# Antibody replacements against a dinitrogenase cofactor biosynthesis protein

The target is a dinitrogenase iron-molybdenum cofactor biosynthesis domain-containing protein from Actinomycetota.

Target sequence: MRLATSVDEGGNSARAWGKARLVAVADVTDGAIADWQVHAVGWDELHGTGAHGSHHARIAAFLREHEIDMVVAPHVGDGMLRMLSTMGISLGSATPGDAQASVLQAAENAENASS

Starting antibody Fv, numbered sequentially along each chain: VH: EVQLVESGGGLVQPGGSLRLSCAASGFTIRNYYIHWVRQAPGKGLEWVAYIRVKSGSTSYADSVKGRFTISADTSKNTAYLQMNSLRAEDTAVYYCARLDLYDLSETGRLKHYWGQGTLVTVSS VL: DIQMTQSPSSLSASVGDRVTITCRASQSILNLLAWYQQKPGKAPKLLIYSASSLGSGVPSRFSGSRSGTDFTLTISSLQPEDFATYYCQQSYNGSNRTFGQGTKVEIK

Backbone model:
């Protein structure tokens, strides 16, 4: 399962998804993170710039490029939620603190809900 | 028990080729990244390559790009490093490894798994 | 490329000493730093991951800390089995895992 979450400079879950400066892409297998790549996406400075709707298109392109199955965030706006649903990408709840722990918890919660 | 066993090291002339094998047991490599890390005699550790076995996606250190190819055969639960156009500076012990970054098990339970290493000597 | 500058390159110490080894990253790597121990003829062993978390079976005399791009491995009371070479390693980009050059800890 591939998951994306916003991270801060301490390596913790960040408060905002759509305005993230850094996004981690995790590859989770058997309750472990096999790979973790941090991308400087700069969405915090790009938000509200450019043509109408271009910010969601920017995020969608990132999610497709990295083959994301789940976004892990504390919340997202209605427009983002509709976009994720249309793309077949699920939303998991972020937990405060360590971003790797947050991602693993979200992955485990999704597995338990489907059983 | 998780184990990785390298084989295929030996003496080879500059410009030659060699294929290393990494036989895995105790887990299915399809679901993991397999890394190669090398260490020249008396020197530090150098990362070489990885493969995401499930997708076949690979990455290489600049020092080996275009000369080395990492691959895997899930039916044999084995990863490979094909080394072409070998140079004297490629002389090293080569380790294969599973280097997970984080685990849900309690803090203090993360392990990395390394093979014993196989020596490659590139010499006239 | 992210450079990891490790210091010192070697040190001599006695059993019971407090030992401190440092690594500096050339850029921010968050907390994505590991420490390894390697004894002659053996594969490396994970000591610390995520800058400060202990690996499996690692004694509590080992600790890791971070201040910005500076990372420290501390051995609070050196034991005979701790004479080895120590490496830091960044995993900020999982596909590019740069190591420090190593620190050899020897008997004084």
């Amino acid at each position: 399962m591939r998951l994306a979450t916003s991270v801060d400079e301490g390596g913790n879950s960040a408060r905002a998804w759509g305005k993230a400066r850094l996004v981690a892409v995790a590859d989770v297998t058997d309750g472990a993170i096999a790979d973790w790549q941090v991308h400087a996406v700069g969405w915090d400075e790009l938000h509200g710039t450019g043509a109408h709707g271009s910010h969601h298109a920017r995020i969608a392109a990132f999610l497709r490029e990295h083959e994301i199955d789940m976004v892990v965030a504390p919340h997202v706006g209605d427009g983002m939620l509709r976009m994720l649903s249309t793309m077949g990408i699920s939303l998991g709840s972020a937990t405060p603190g360590d971003a790797q722990a947050s991602v693993l918890q979200a992955a485990e919660n999704a597995e338990n809900a489907s059983s | 028990e998780v184990q990785l066993v390298e084989s295929g090291g030996g003496l080879v002339q500059p410009g030659g080729s060699l294929r290393l094998s990494c036989a895995a047991s105790g887990f299915t490599i399809r679901n993991y990244y397999i890394h190669w890390v090398r260490q020249a005699p008396g020197k530090g550790l150098e990362w070489v390559a990885y493969i995401r076995v499930k997708s076949g996606s690979t990455s290489y250190a600049d020092s080996v790009k275009g000369r080395f190819t990492i691959s895997a055969d899930t039916s044999k639960n084995t990863a490979y490093l094909q080394m072409n156009s070998l140079r004297a500076e490629d002389t090293a012990v080569y380790y294969c490894a599973r280097l997970d970054l984080y685990d849900l098990s309690e803090t203090g339970r993360l392990k990395h798994y390394w093979g014993q290493g196989t020596l490659v000597t590139v010499s006239s | 490329d992210i450079q990891m500058t490790q210091s010192p390159s070697s040190l001599s110490a006695s059993v019971g000493d407090r030992v401190t080894i440092t690594c500096r990253a050339s850029q921010s790597i968050l907390n994505l730093l590991a420490w390894y121990q390697q004894k002659p003829g053996k594969a490396p062993k994970l000591l610390i991951y995520s800058a400060s978390s202990l690996g499996s079976g690692v004694p509590s005399r080992f600790s890791g800390s971070r201040s910005g791009t500076d990372f420290t491995l501390t051995i609070s009371s050196l034991q005979p089995e701790d004479f080895a070479t120590y490496y830091c390693q960044q995993s900020y980009n999982g596909s590019n895992r740069t190591f420090g050059q190593g620190t050899k800890v020897e008997i004084k």

All structures and binding effects in this document come from computation, not from measurement.

## The light-chain loops and heavy L104

Problem, step 1: Does light L30A+Y92I sacrifice predicted binding strength?

Solution: Yes, a great deal is sacrificed, and the starting design remains the parent, the design on which the next step builds. In the parent, light L30 in CDR-L1 rests against target E9, G11 and V38, while light Y92 in CDR-L3 also covers V38. The variant has no reliable bound structure. Both replacements shrink side chains around the same valine, so lost nonpolar packing is a plausible cause, though this step cannot divide the blame.

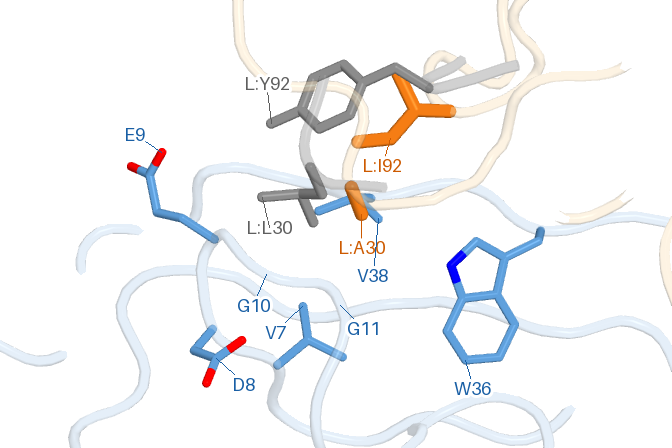
Light L30A+Y92I near target E9, G11 and V38, with old side chains in gray, new ones in orange and target residues in blue. In every panel, a dashed line is a polar contact in that particular model; a bond that most other predictions lack is treated as absent in the text.

Problem, step 2: Would light N93H make the binder better?

Solution: Probably not; it looks far worse in the prediction and is set aside. Light N93, in CDR-L3, has no consistent contact with the target in the parent, yet with histidine the antibody cannot be placed with confidence. The contacts do not explain this. The ring might disturb the loop's shape.

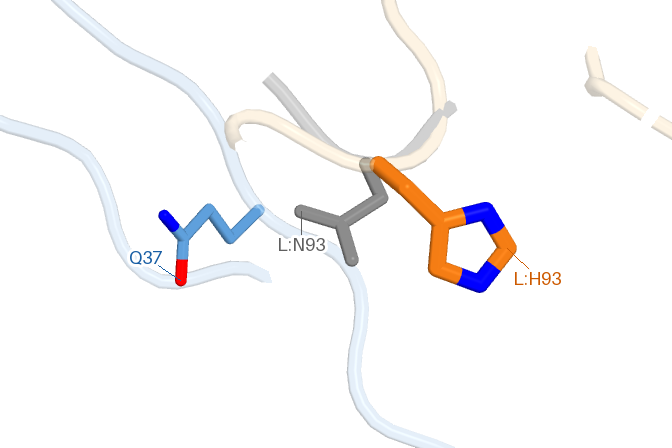
Light N93H beside target Q37.

Problem, step 3: Does the heavy L104F variant enhance modelled binding to the target?

Solution: No, it reduces modelled binding sharply, and the parent stays. Heavy L104, in CDR-H3, lies against a helix residue that happens to share its name, target L104. With phenylalanine, the binding arrangement becomes uncertain. Both side chains are hydrophobic, which suggests that shape matters here: a broad, flat ring may not fit where a branched leucine does.

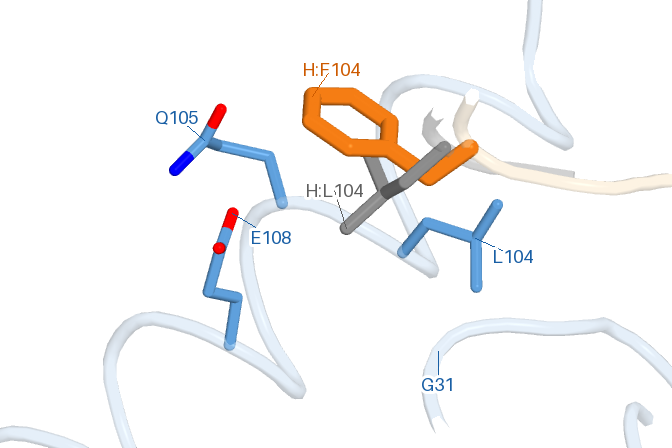
Heavy L104F with target L104, Q105 and E108.

Problem, step 4: Does light N31Y weaken predicted binding?

Solution: Yes, it does, and the replacement is dropped. Light N31, in CDR-L1, only grazes target G10, G11 and D98. The tyrosine variant yields no dependable model of the complex. A sparse contact need not mean spare room, and these target loops may not accommodate a ring.

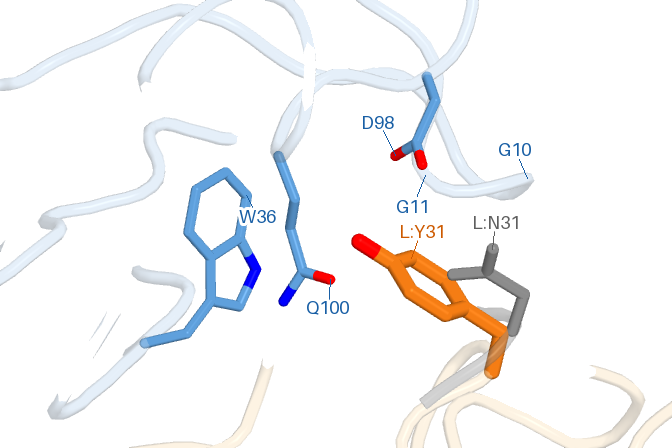
Light N31Y near target G10, G11 and D98.

Problem, step 5: Does heavy R52N+light L30R sacrifice computed binding strength?

Solution: Yes, the computed loss is large, so the parent is unchanged. Heavy R52, in CDR-H2, forms a salt bridge with target D27, although it also sits near the like charge of target R2. Asparagine is shorter and neutral and cannot supply that bridge. Light L30R meanwhile puts a charge where leucine met target E9, G11 and V38. No trustworthy placement emerges, and either replacement could be responsible.

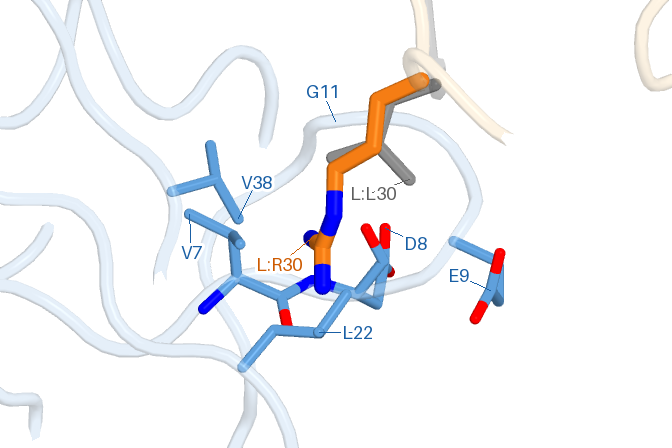
Light L30R, overlaid on the parent's pose, near target E9, G11 and V38.

Problem, step 6: Would light L30S+S95H make the binder better?

Solution: Probably not; its predicted binding is much worse, and neither replacement is kept. Serine removes most of the nonpolar surface that light L30 offers to target E9, G11 and V38. Histidine enlarges light S95, a CDR-L3 residue that just brushes target Q37. The bound arrangement is again unresolved. Every replacement of light L30 so far has come with a partner, so its own importance remains an inference.

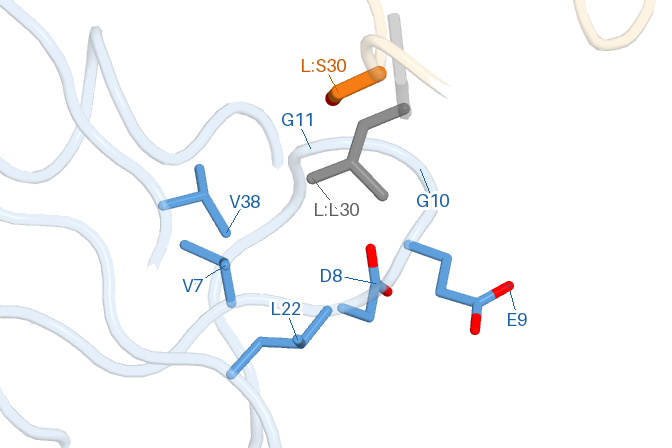
Light L30S near target E9, G11 and V38.

Problem, step 7: Does the light Y92S variant enhance predicted binding?

Solution: No, it greatly reduces predicted binding and is discarded. Serine keeps a hydroxyl but loses the ring that covers target V38, and the complex no longer settles into a convincing structure. This time the replacement stands alone, so the loss belongs to light position 92. The broad aromatic face is probably what counts, which also fits the result with isoleucine in step 1.

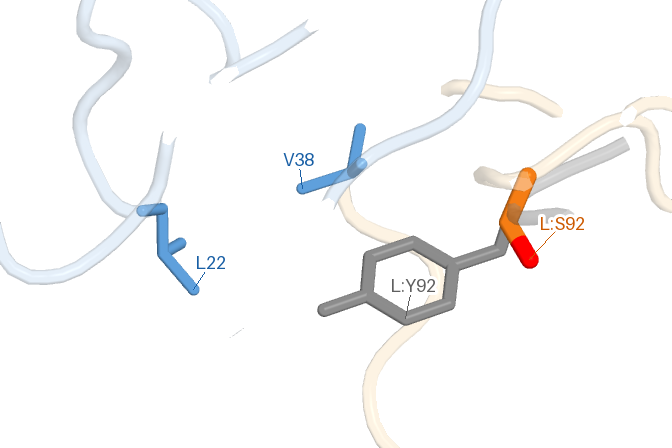
Light Y92S, overlaid on the parent's pose, with target L22 and V38.

## Around the target's T29 to W36 stretch

Problem, step 8: Does heavy N31R+E106S weaken modelled binding?

Solution: No, it strengthens modelled binding, and this variant becomes the parent. In CDR-H1, heavy R31 keeps the backbone hydrogen bond and the packing that asparagine had with target T29. Heavy position 106, in CDR-H3, has no lasting target contact as either glutamate or serine.

The contacts therefore offer no explanation, but charge might. Both replacements make the antibody more positive, and this face of the target carries acidic D27, D30 and D35. Neither replacement can be credited separately.

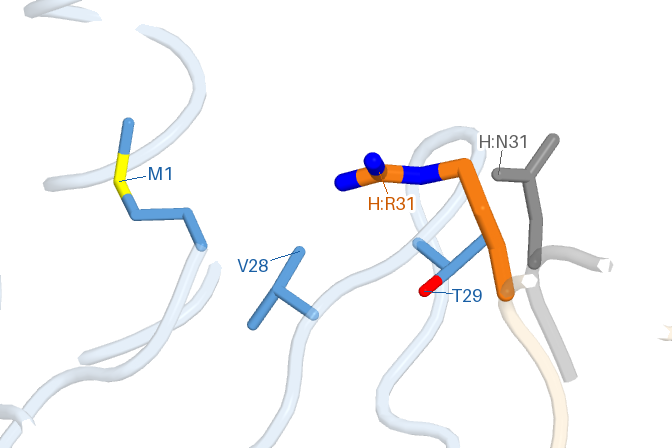
Heavy N31R near target V28 and T29.

Problem, step 9: Does heavy D100M sacrifice predicted binding strength?

Solution: No, predicted strength improves greatly, and the methionine passes into the new parent. Heavy D100, in CDR-H3, makes only glancing contact with target I33 and A34. Methionine settles against target T29, A32 and A34. Enclosing a carboxylate beside small, uncharged residues is costly, whereas a flexible nonpolar chain can mould itself to them, and this probably explains the gain.

The neighbors adjust too. Heavy L101 gains packing with target I33 and A34 but leaves W36, and heavy D103 reaches target A32. Heavy Y102 loses touch with target A101, and light L30 with target E9.

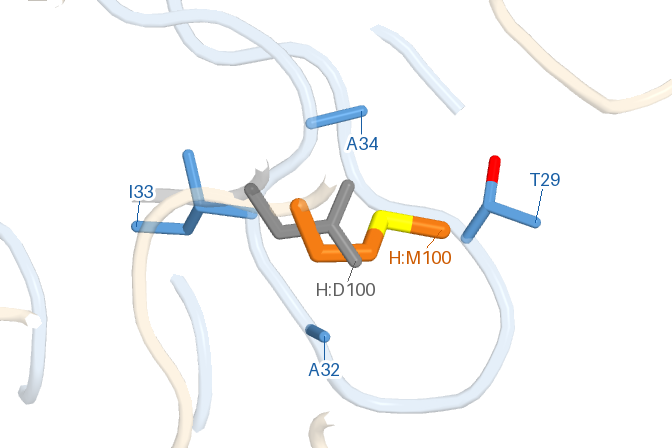
Heavy D100M with target T29, A32, I33 and A34.

Problem, step 10: Would heavy D103V+light L32N make the binder better?

Solution: Probably, yes; predicted binding improves, and both replacements are carried forward. Heavy D103, in CDR-H3, lies against target A32, while the valine only skims G31, A32 and L104. In CDR-L1, light position 32 trades leucine's packing on target W36 for asparagine's hydrogen bond to target Q100.

Elsewhere, heavy Y102 regains target A101. Heavy Y32 loses its packing with target D30, heavy M100 its packing with target T29, and heavy Y33 a hydrogen bond to target R2. The benefit could come from removing another acid, from the new polar contact, or from both.

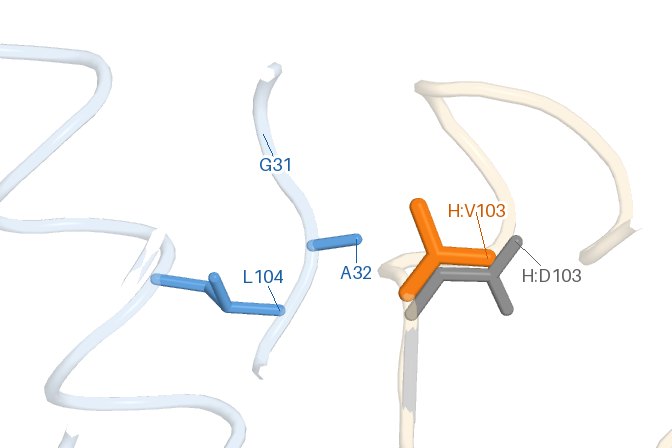
Heavy D103V near target G31, A32 and L104.

Problem, step 11: Does the light N96S variant enhance computed binding?

Solution: No, computed binding is essentially unaltered, so the parent keeps its asparagine. Neither side chain at this CDR-L3 position holds a contact with the target. Heavy M100 touches target T29 again, without evident benefit. Exchanging small polar residues away from the target seems to matter little here.

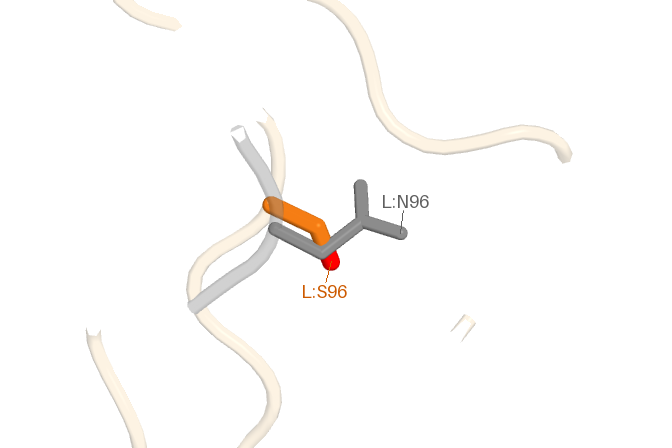
Light N96S, with no target residue close enough to be drawn.

Problem, step 12: Does heavy L101V weaken predicted binding?

Solution: No, it strengthens it, and the variant takes over as the parent. Both residues make a main-chain hydrogen bond with target I33 and pack against I33 and D35, but valine contacts target W36 in place of A34. Valine branches close to the backbone and favors an extended conformation, so it may suit the way CDR-H3 pairs with this target strand.

Other contacts shift as well. Heavy Y33 recovers its hydrogen bond to target R2, and light L30 moves from target G10 to E9 and G11. Heavy Y50 loses a hydrogen bond to target Q37, and heavy R52 a salt bridge with target E67.

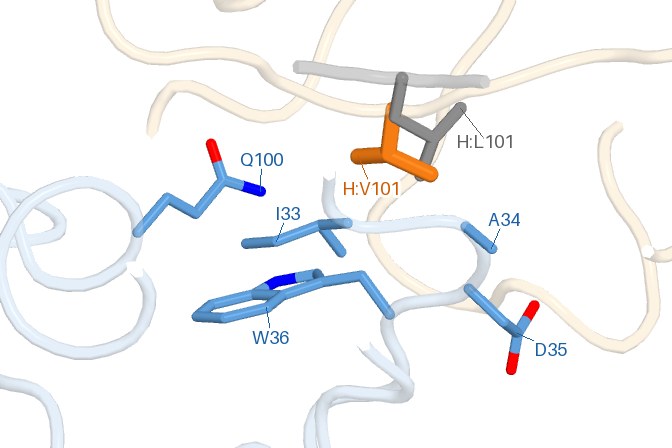
Heavy L101V with target I33, A34, D35 and W36.

## The light chain facing target G11, D98 and Q100

Problem, step 13: Does light L30F sacrifice modelled binding strength?

Solution: No, modelled strength is about the same, and the parent retains leucine. Phenylalanine keeps the contacts with target E9 and G11 and spreads onto V7, G10 and V38. Nearby, light N31 loses its hydrogen bond to target D98, and light N32, which bonds to target W36 in the current parent, switches to Q100. The wider packing may be offset by these changes. Either large hydrophobic residue seems acceptable here.

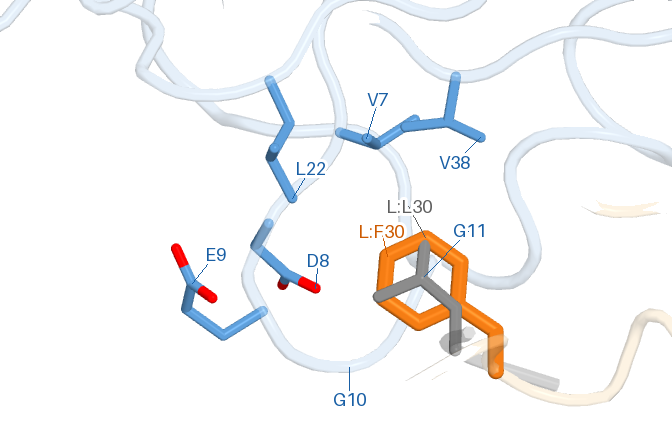
Light L30F with target V7, E9, G10, G11 and V38.

Problem, step 14: Would light S50G make the binder better?

Solution: Probably not; predicted binding looks unchanged, and serine stays. Light S50, in CDR-L2, hydrogen-bonds to target Q100, a contact that disappears with glycine. Light S95 gains a backbone hydrogen bond with target Q37. Either that compensates, or the serine's bond is worth little, as is common when water can take a partner's place.

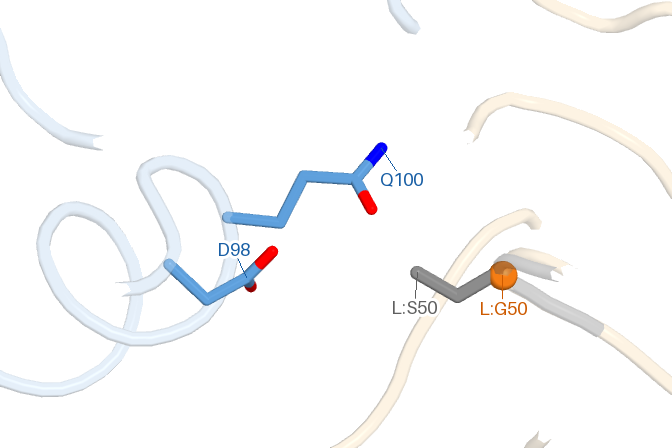
Light S50G near target D98 and Q100.

Problem, step 15: Does the light N31H variant enhance predicted binding?

Solution: No, it reduces predicted binding, and the parent stands. Histidine preserves the asparagine's hydrogen bond to target D98. Light N32 also gains a bond to target Q100, and light R97 one to the backbone of target A34, so the contacts do not account for the decline. Together with the tyrosine in step 4, the result suggests that rings suit this position poorly.

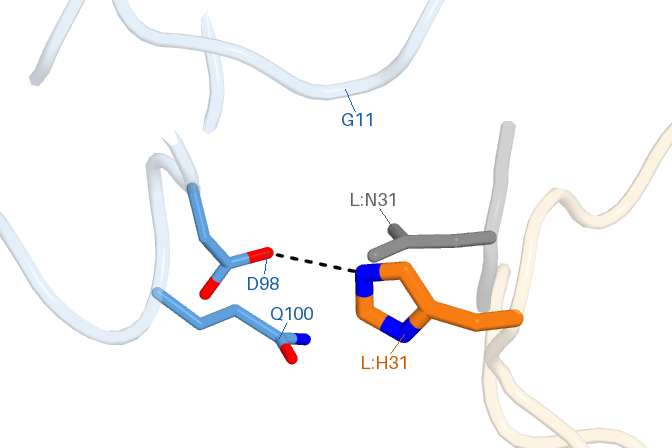
Light N31H with target G11, D98 and Q100.

## The whole interface

The best design overall is the parent made in step 12, carrying heavy N31R+D100M+L101V+D103V+E106S and light L32N. It is predicted to bind far better than the start, and its interface is modelled with confidence.

Final sequence: VH: EVQLVESGGGLVQPGGSLRLSCAASGFTIRRYYIHWVRQAPGKGLEWVAYIRVKSGSTSYADSVKGRFTISADTSKNTAYLQMNSLRAEDTAVYYCARLMVYVLSSTGRLKHYWGQGTLVTVSS VL: DIQMTQSPSSLSASVGDRVTITCRASQSILNNLAWYQQKPGKAPKLLIYSASSLGSGVPSRFSGSRSGTDFTLTISSLQPEDFATYYCQQSYNGSNRTFGQGTKVEIK

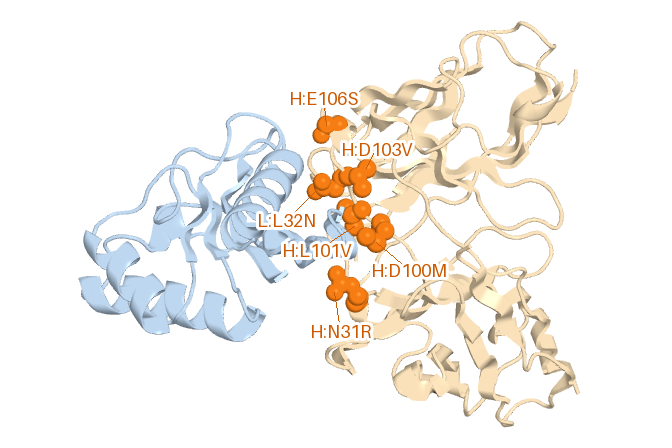
The final complex, with the target in pale blue, the binder in pale orange and the side chains that differ from the start as orange spheres.

The predictions favor a nonpolar CDR-H3 laid along target A32 to W36, with heavy V101 and Y102 bonding to the main chain of target I33. Methionine at heavy 100, over target A32 and A34, has the strongest support as a single replacement, and valine is preferred to leucine at heavy 101. Heavy Y102 and L104 cover the helix at target A101 and L104, with Y102 also bonding to target D98.

Around this core, the models favor positive and hydrogen-bonding partners for the target's acids. Heavy R31 and Y32 meet target D30, while heavy Y33 and R52 meet target D27, though none of these was tested alone.

On the light chain, they favor tyrosine at 92 over target V38 and leucine or phenylalanine at 30. Small polar residues complete the surface: light N31 bonds to target D98, light N32 to target W36, and light N93 and S95 to target Q37. Light 50 and 96 tolerate the small replacements tried.

The predictions argue against an acid at heavy 100, against shrinking light Y92, and against rings at heavy 104, light 31 and light 93. They also show that added contacts alone do not guarantee stronger computed binding.